Mutating a nanobody against ribosomal protein bS6

The target is small ribosomal subunit protein bS6 from Campylobacterota.

Target sequence: MNHYETLFVVKATLTDEERNSHIAKIKDIVEKNGGEIVATDEMGIRKLAYSVEKQSRGYYVVIYFKGQGELVGELERNIKFNEQIIKFLTLKYSNKKELAHFEKLVSNLTSTVAPTPAPVEKSEEVTASVEA

Starting nanobody, numbered sequentially along the chain: QVQLQESGGGLVQPGGSLRLSCAASGSSISDYWLGWYRQPPGKQREWVATIDDDGVTFYADSVKGRFAISRDNAKNTVYLQMNDLKPEDTAVYYCNAFDEYVDSWGQGTQVTVSS

Predicted complex (target, then binder):
Amino acid sequence: MNHYETLFVVKATLTDEERNSHIAKIKDIVEKNGGEIVATDEMGIRKLAYSVEKQSRGYYVVIYFKGQGELVGELERNIKFNEQIIKFLTLKYSNKKELAHFEKLVSNLTSTVAPTPAPVEKSEEVTASVEA
Amino acid sequence: QVQLQESGGGLVQPGGSLRLSCAASGSSISDYWLGWYRQPPGKQREWVATIDDDGVTFYADSVKGRFAISRDNAKNTVYLQMNDLKPEDTAVYYCNAFDEYVDSWGQGTQVTVSS
């Protein structure tokens, strides 16, 4: 089992329904090819890192997943066929240091700790659950 | 570096309204894209709204038509007007300022929608 992240950027001009449909298709490809999505970061509308004219935006999504190497080839092929995805990049997390970083990223995305850790004496029952 | 401070959270009944404010300091927000995100209890942080440096706005489906993001560059402040609040809007709300080089977050403000 390999650990991957794939960033993909959906055109900002899509309706929310269209965008969500494309995101769901990409996630489904991972799962249909034996992968496990362990976290998703929908970062929302953001600037593209490289723009010749400064005006460049897209809807950024990062998926963190586990799977076999063959999965990535099929995933990226499907992304390339999708005209509404304007950019993608897949990273593999291989060595011990990288895998620790992967687990930290996933943990931060799935964490329920907010606000900042304050001493909460009565948290049993209420405090952590309300994120209050 | 830009520092962000949210305020305006609180307890509100379903159907009610709140306005969140996010005051920036350390630099001007004029060239930044600004966003609001939220983390509901037991869930991942999710995107809510973005306003770009030209004032163009974008919204998540779940808040479209009920929430309005705005910016006041003269006051170095971004706002989130939240109307018709629902229990599922309960979360810690975070302000975000970003560009190609900066991705800064506030500490969050709690919004609780409950009777």
């Amino acid at each position: 089992m390999n650990h991957y992240e794939t960033l993909f950027v959906v055109k900002a001009t899509l309706t929310d329904e269209e965008r969500n449909s494309h995101i769901a298709k990409i996630k489904d490809i991972v799962e249909k090819n034996g992968g496990e999505i362990v976290a998703t970061d929908e970062m929302g509308i953001r600037k593209l890192a490289y723009s010749v004219e400064k005006q460049s935006r897209g809807y950024y999504v990062v998926i963190y997943f586990k799977g076999q190497g063959e999965l990535v080839g099929e995933l990226e092929r499907n992304i390339k066929f999708n005209e509404q995805i304007i950019k993608f990049l897949t990273l593999k997390y291989s060595n011990k240091k990288e895998l620790a970083h992967f687990e930290k990223l996933v943990s931060n995305l799935t964490s329920t700790v907010a606000p900042t850790p304050a001493p909460v004496e009565k948290s049993e029952e209420v405090t952590a659950s309300v994120e209050a | 570096q830009v520092q962000l401070q949210e305020s305006g959270g609180g307890l509100v009944q379903p159907g009610g309204s709140l306005r969140l404010s996010c005051a920036a300091s350390g630099s001007s927000i004029s060239d930044y894209w600004l966003g609001w995100y939220r983390q509901p209890p037991g869930k991942q942080r999710e995107w809510v709204a973005t306003i770009d440096d030209d004032g163009v706005t974008f919204y998540a489906d779940s808040v479209k038509g009920r929430f309005a993001i705005s910016r006041d560059n003269a006051k170095n402040t971004v706002y989130l007007q939240m109307n018709d609040l629902k229990p599922e809007d309960t979360a810690v709300y975070y302000c975000n300022a970003f560009d190609e080089y900066v991705d800064s977050w506030g500490q969050g403000t709690q919004v609780t929608v409950s009777s």

All structures and effects on binding described here are computed, and none is measured in a laboratory.

What happens if the binder's Trp33 to Glu, in CDR1, is paired with Phe58 to Val, in CDR2?

Result: The pair is predicted to be harmful, so the starting design remains the baseline. Two aromatic rings are removed, but neither design can be placed reliably on the target, so contacts offer no explanation.

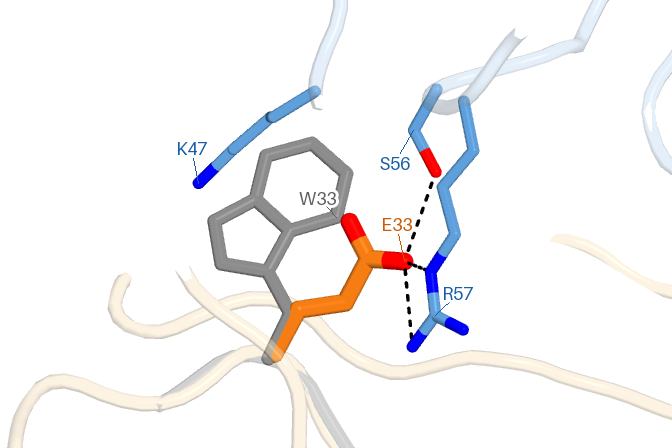
Trp33 to Glu near target Lys47 and Arg57, with the old binder laid onto the new pose, the old side chain gray, the new one orange and target residues blue. Throughout, dashed lines are the polar contacts of just the one model drawn; the discussion ignores those that don't recur across predictions.

How about two CDR2 mutations, Thr50 to Phe and Phe58 to Met?

Result: This mutant is predicted to diminish binding. A small polar side chain becomes bulky and a ring becomes a flexible chain, but without a dependable pose the cause stays open.

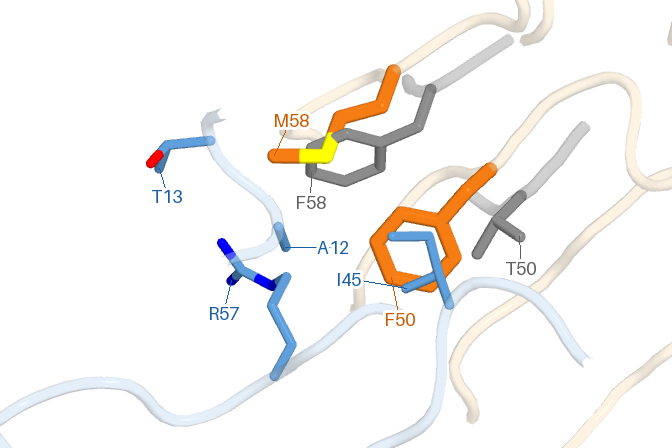
Thr50 to Phe and Phe58 to Met, with target Ala12, Thr13, Ile45 and Arg57.

What does Asp103 to Asn, in CDR3, do on its own?

Result: It is predicted to be harmful. Asparagine keeps the size of aspartate but drops its charge, which suggests that the charge matters, although the uncertain poses identify no partner.

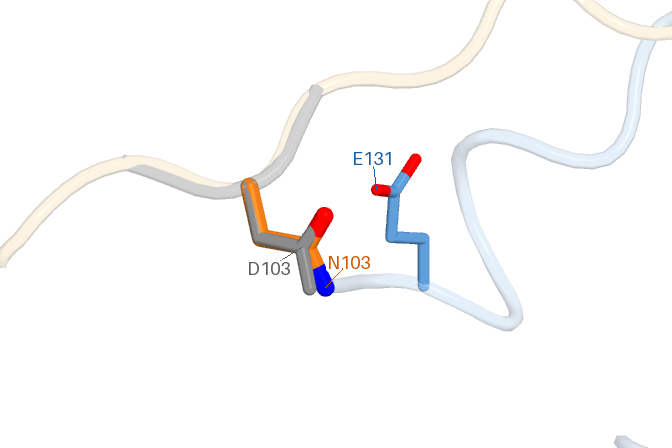
Asp103 to Asn and target Glu131, with the old binder laid onto the new pose.

What if Thr57 to Pro and Phe58 to Tyr, in CDR2, join Phe98 to Gln, in CDR3?

Result: Together they are predicted to boost binding, and this mutant becomes the baseline. A credible pose now emerges. Binder Tyr58 rests against target Ile45 and Arg57 and hydrogen bonds to the arginine, as its added hydroxyl would allow. Binder Gln98 lies against target Arg46, while Pro57 makes no consistent contact. The credit cannot be divided among the three.

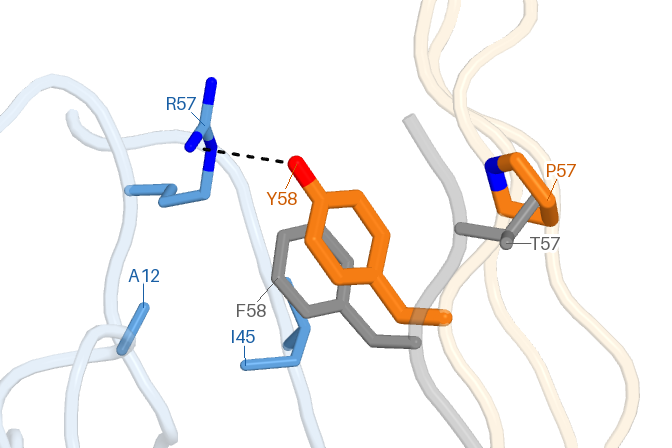
Phe58 to Tyr and Thr57 to Pro, with target Ala12, Ile45 and Arg57.

How does this baseline respond to Thr50 to Met?

Result: The mutation is predicted to be very harmful. Binder Thr50 hydrogen bonds to the backbone of target Ile45, and with methionine the pose becomes uncertain. The longer side chain lacks a hydroxyl, as does the phenylalanine tried earlier, so this spot probably suits something small and polar.

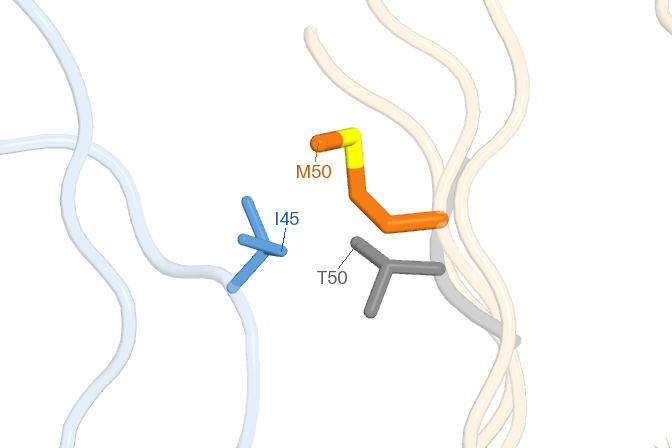
Thr50 to Met beside target Ile45.

What follows from combining Tyr58 to Phe with Asp103 to Asn?

Result: The combination is predicted to diminish binding. In the baseline, binder Tyr58 hydrogen bonds to target Arg57, and binder Asp103 forms a salt bridge with target Arg46. The mutant lacks both the hydroxyl and the charge and has no reliable pose. Either loss could be responsible, though the earlier result for Asp103 to Asn alone suggests that it contributes.

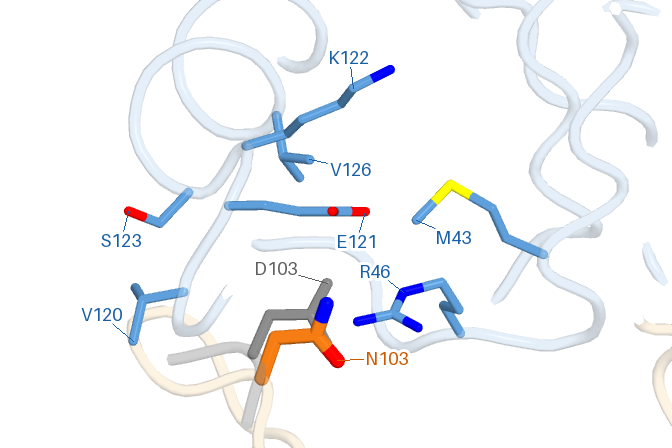
Asp103 to Asn, with target residues including Met43, Arg46 and Glu121.

Where does Tyr58 to Glu lead?

Result: Glutamate here is predicted to be harmful. An acid might in principle pair with target Arg57, but no trustworthy pose appears. A likely reason is that charge cannot replace a ring that covers target Ile45 and Arg57 while also offering a hydrogen bond.

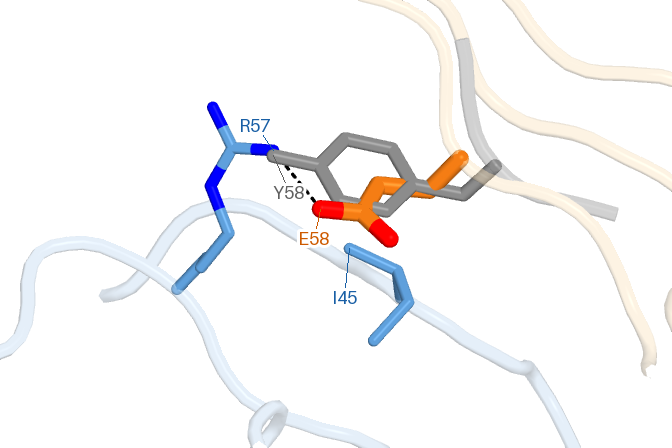
Tyr58 to Glu, with target Ile45 and Arg57.

What comes of the binder mutations Trp33 to Tyr, in CDR1, and Tyr59 to Glu, in CDR2?

Result: They are predicted to be helpful, and both enter the baseline. Like the tryptophan, Tyr33 lies against target Arg46, Lys47 and Arg57, and it adds a hydrogen bond to Arg57. Binder position 59 has no lasting contact before or after. Elsewhere, binder Glu100 gains contact with target Lys47, and binder Gln44 loses contact with target Thr110. Neither mutation is tested alone, so their shares are unknown.

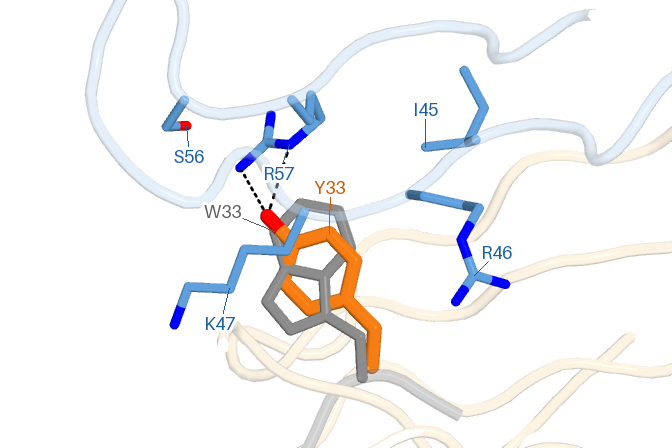
Trp33 to Tyr, with target Arg46, Lys47 and Arg57.

How would Tyr33 to Asp fare alongside Tyr58 to His?

Result: These mutations are predicted to diminish binding. The pose shifts, and binder Asp33 and Asp53 both form salt bridges with target Arg57. However, position 33 loses its packing against target Arg46 and Lys47, and His58 touches only target Ile45. The new charge pairs apparently fail to make up for what the tyrosines supply.

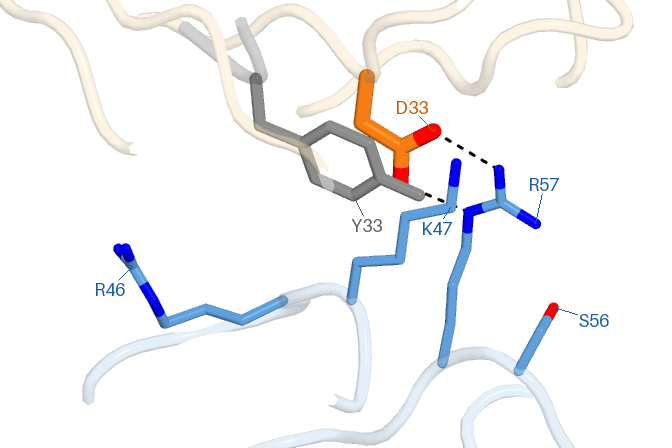
Tyr33 to Asp, with target Arg46, Lys47, Ser56 and Arg57.

And what of Tyr33 to Phe alone?

Result: It is predicted to boost binding greatly, making this mutant the baseline. Phe33 gives up the hydrogen bond to target Arg57 yet still meets target Arg46, Lys47 and Arg57 as the pose shifts. Arginine and lysine have long hydrocarbon stems, and a plain ring may settle against them better without a hydroxyl to accommodate. The contacts alone do not explain the size of the gain.

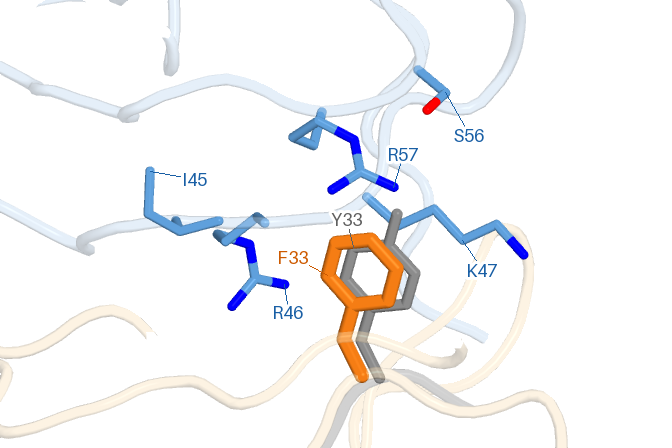
Tyr33 to Phe, with target Ile45, Arg46, Lys47 and Arg57.

What is the effect of Phe33 to Glu together with Tyr58 to Arg?

Result: This pair is predicted to be very harmful, and the binder no longer has a convincing pose. It loses the ring against target Arg46, Lys47 and Arg57, as well as the ring against target Ile45. Binder Arg58 may also repel target Arg57, the tyrosine's hydrogen bond partner.

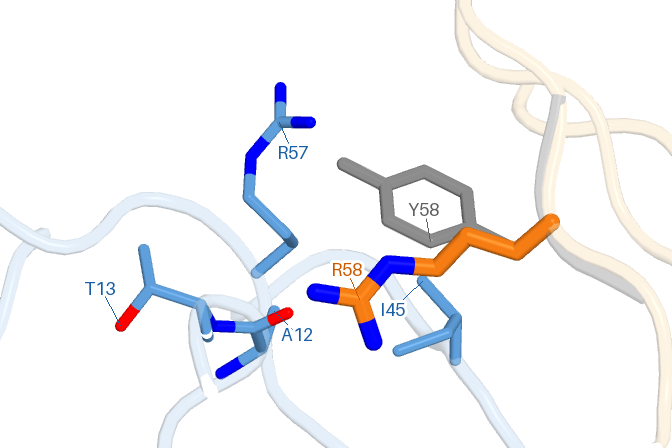
Tyr58 to Arg near target Ile45 and Arg57, with the mutant laid onto the earlier design's pose.

What if Phe33 to Leu comes with Asp52 to Ser and Asp53 to Gln, both in CDR2?

Result: The three are predicted to diminish binding sharply. In the baseline, binder Asp52 forms a salt bridge with target Arg57, and binder Asp53 with target Lys47. The mutant lacks both charges and the aromatic ring at 33, and its placement is uncertain. Any of these losses could contribute.

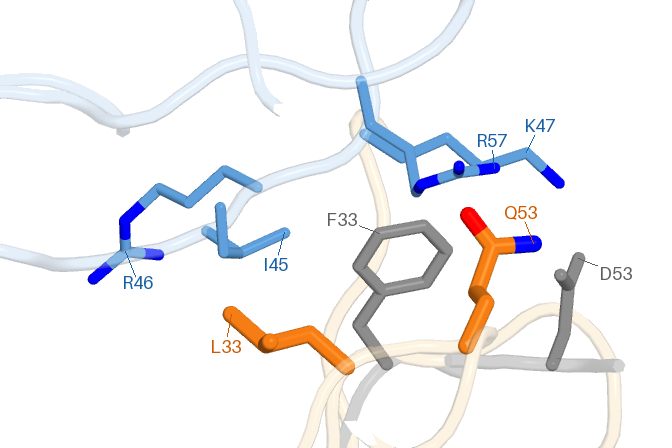
Phe33 to Leu and Asp53 to Gln, with target Ile45, Arg46, Lys47 and Arg57.

How about Gln98 to Phe, which restores the starting residue in CDR3?

Result: The reversal is predicted to be strongly harmful. Gln98 sits against target Arg46 and Lys47 and hydrogen bonds to the Lys47 backbone. Phe98 touches target Ile45 and Arg46, but its side chain cannot make that bond. As the pose shifts, binder Asp53 gains a salt bridge to target Arg57, while binder Gln39 and Tyr58 lose hydrogen bonds to target Thr110 and Arg57, respectively, and binder Arg45 leaves target Pro115. The glutamine's amide probably helps align the whole binder.

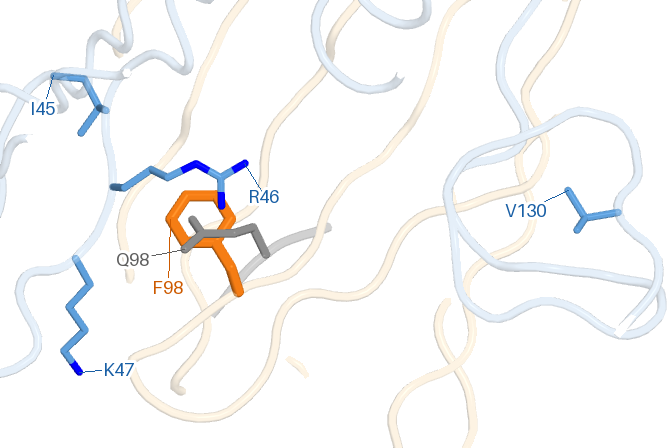
Gln98 to Phe, with target Ile45, Arg46 and Lys47.

What happens with Gln98 to Tyr and Glu100 to Gln, both in CDR3?

Result: They are predicted to diminish binding substantially. Tyr98 retains only the contact with target Arg46. Binder Glu100 touches target Ala49 and forms a salt bridge with target Lys47, whereas Gln100 finds no regular partner. In the shifted pose, binder Asp53 and Asp54 pair with target Arg57, but binder Trp47 leaves target Met43, and binder Gln39 and Thr50 lose their hydrogen bonds to the target backbone. Releasing target Lys47 at both positions plausibly lets the binder slip.

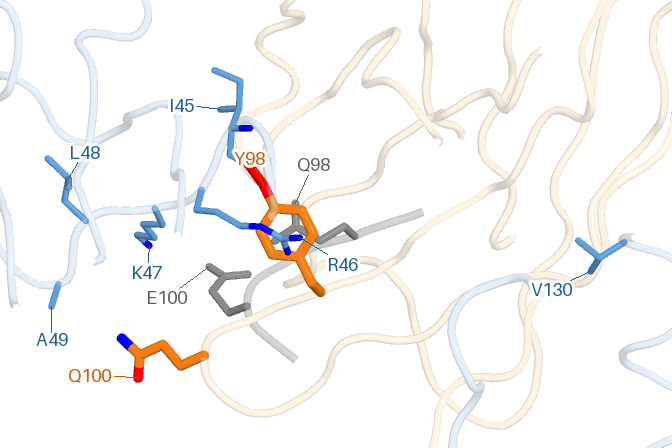
Gln98 to Tyr and Glu100 to Gln, with target Arg46, Lys47 and Ala49.

What does Asp53 to Gln do by itself?

Result: It is predicted to be harmful. The salt bridge to target Lys47 disappears, and Gln53 only grazes target Lys47 and Arg57. The pose moves, and binder Gln39 loses its hydrogen bond to the backbone of target Thr110. A neutral amide seems a poor substitute for an acid beside this basic patch.

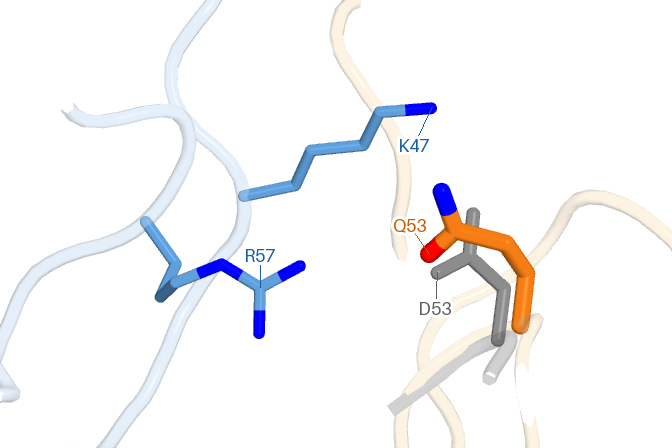
Asp53 to Gln, with target Lys47 and Arg57.

The best design overall carries Trp33 to Phe, Thr57 to Pro, Phe58 to Tyr, Tyr59 to Glu and Phe98 to Gln. It is predicted to bind far better than the start, with moderate confidence in the modelled interface.

Final sequence: QVQLQESGGGLVQPGGSLRLSCAASGSSISDYFLGWYRQPPGKQREWVATIDDDGVPYEADSVKGRFAISRDNAKNTVYLQMNDLKPEDTAVYYCNAQDEYVDSWGQGTQVTVSS

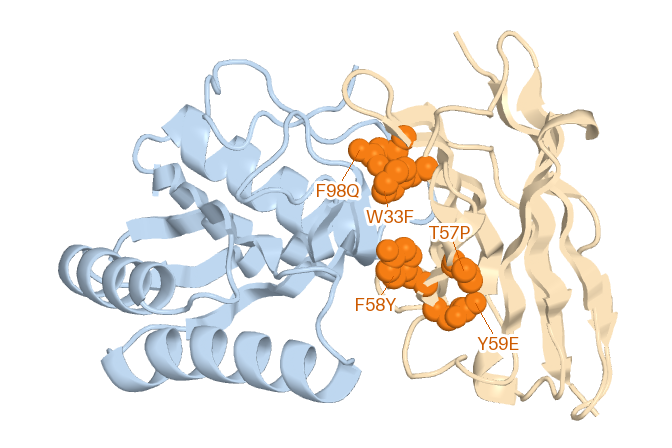
The whole final complex, with the target pale blue, the binder pale orange and side chains that differ from the start as orange spheres.

So what does bS6 want from a binder? The predictions favor aromatic rings and acids arranged around target Ile45, Arg46, Lys47 and Arg57. On the binder, that means phenylalanine at 33, tyrosine at 58, and acids at 52, 53, 100 and 103, although only 53 and 103 among these acids are tested singly. They also favor polar side chains that hydrogen bond to the target backbone, namely Thr50 and Gln98. Binder Pro57 and Glu59 are carried along without evidence of a benefit of their own.

The framework extends the modelled interface through positions left untested: binder Tyr37 and Trp47 lie against target Met43, while binder Gln39, Arg45, Tyr94 and Trp105 meet the target stretch from Leu109 to Pro115.

The predictions disfavor acids in place of the rings at binder positions 33 and 58, bulky hydrophobic side chains at 50, aromatics at 98, and neutralizing the acids that form salt bridges. Even on this positively charged patch, they do not favor a new salt bridge that comes at the cost of packing or hydrogen bonds to the backbone.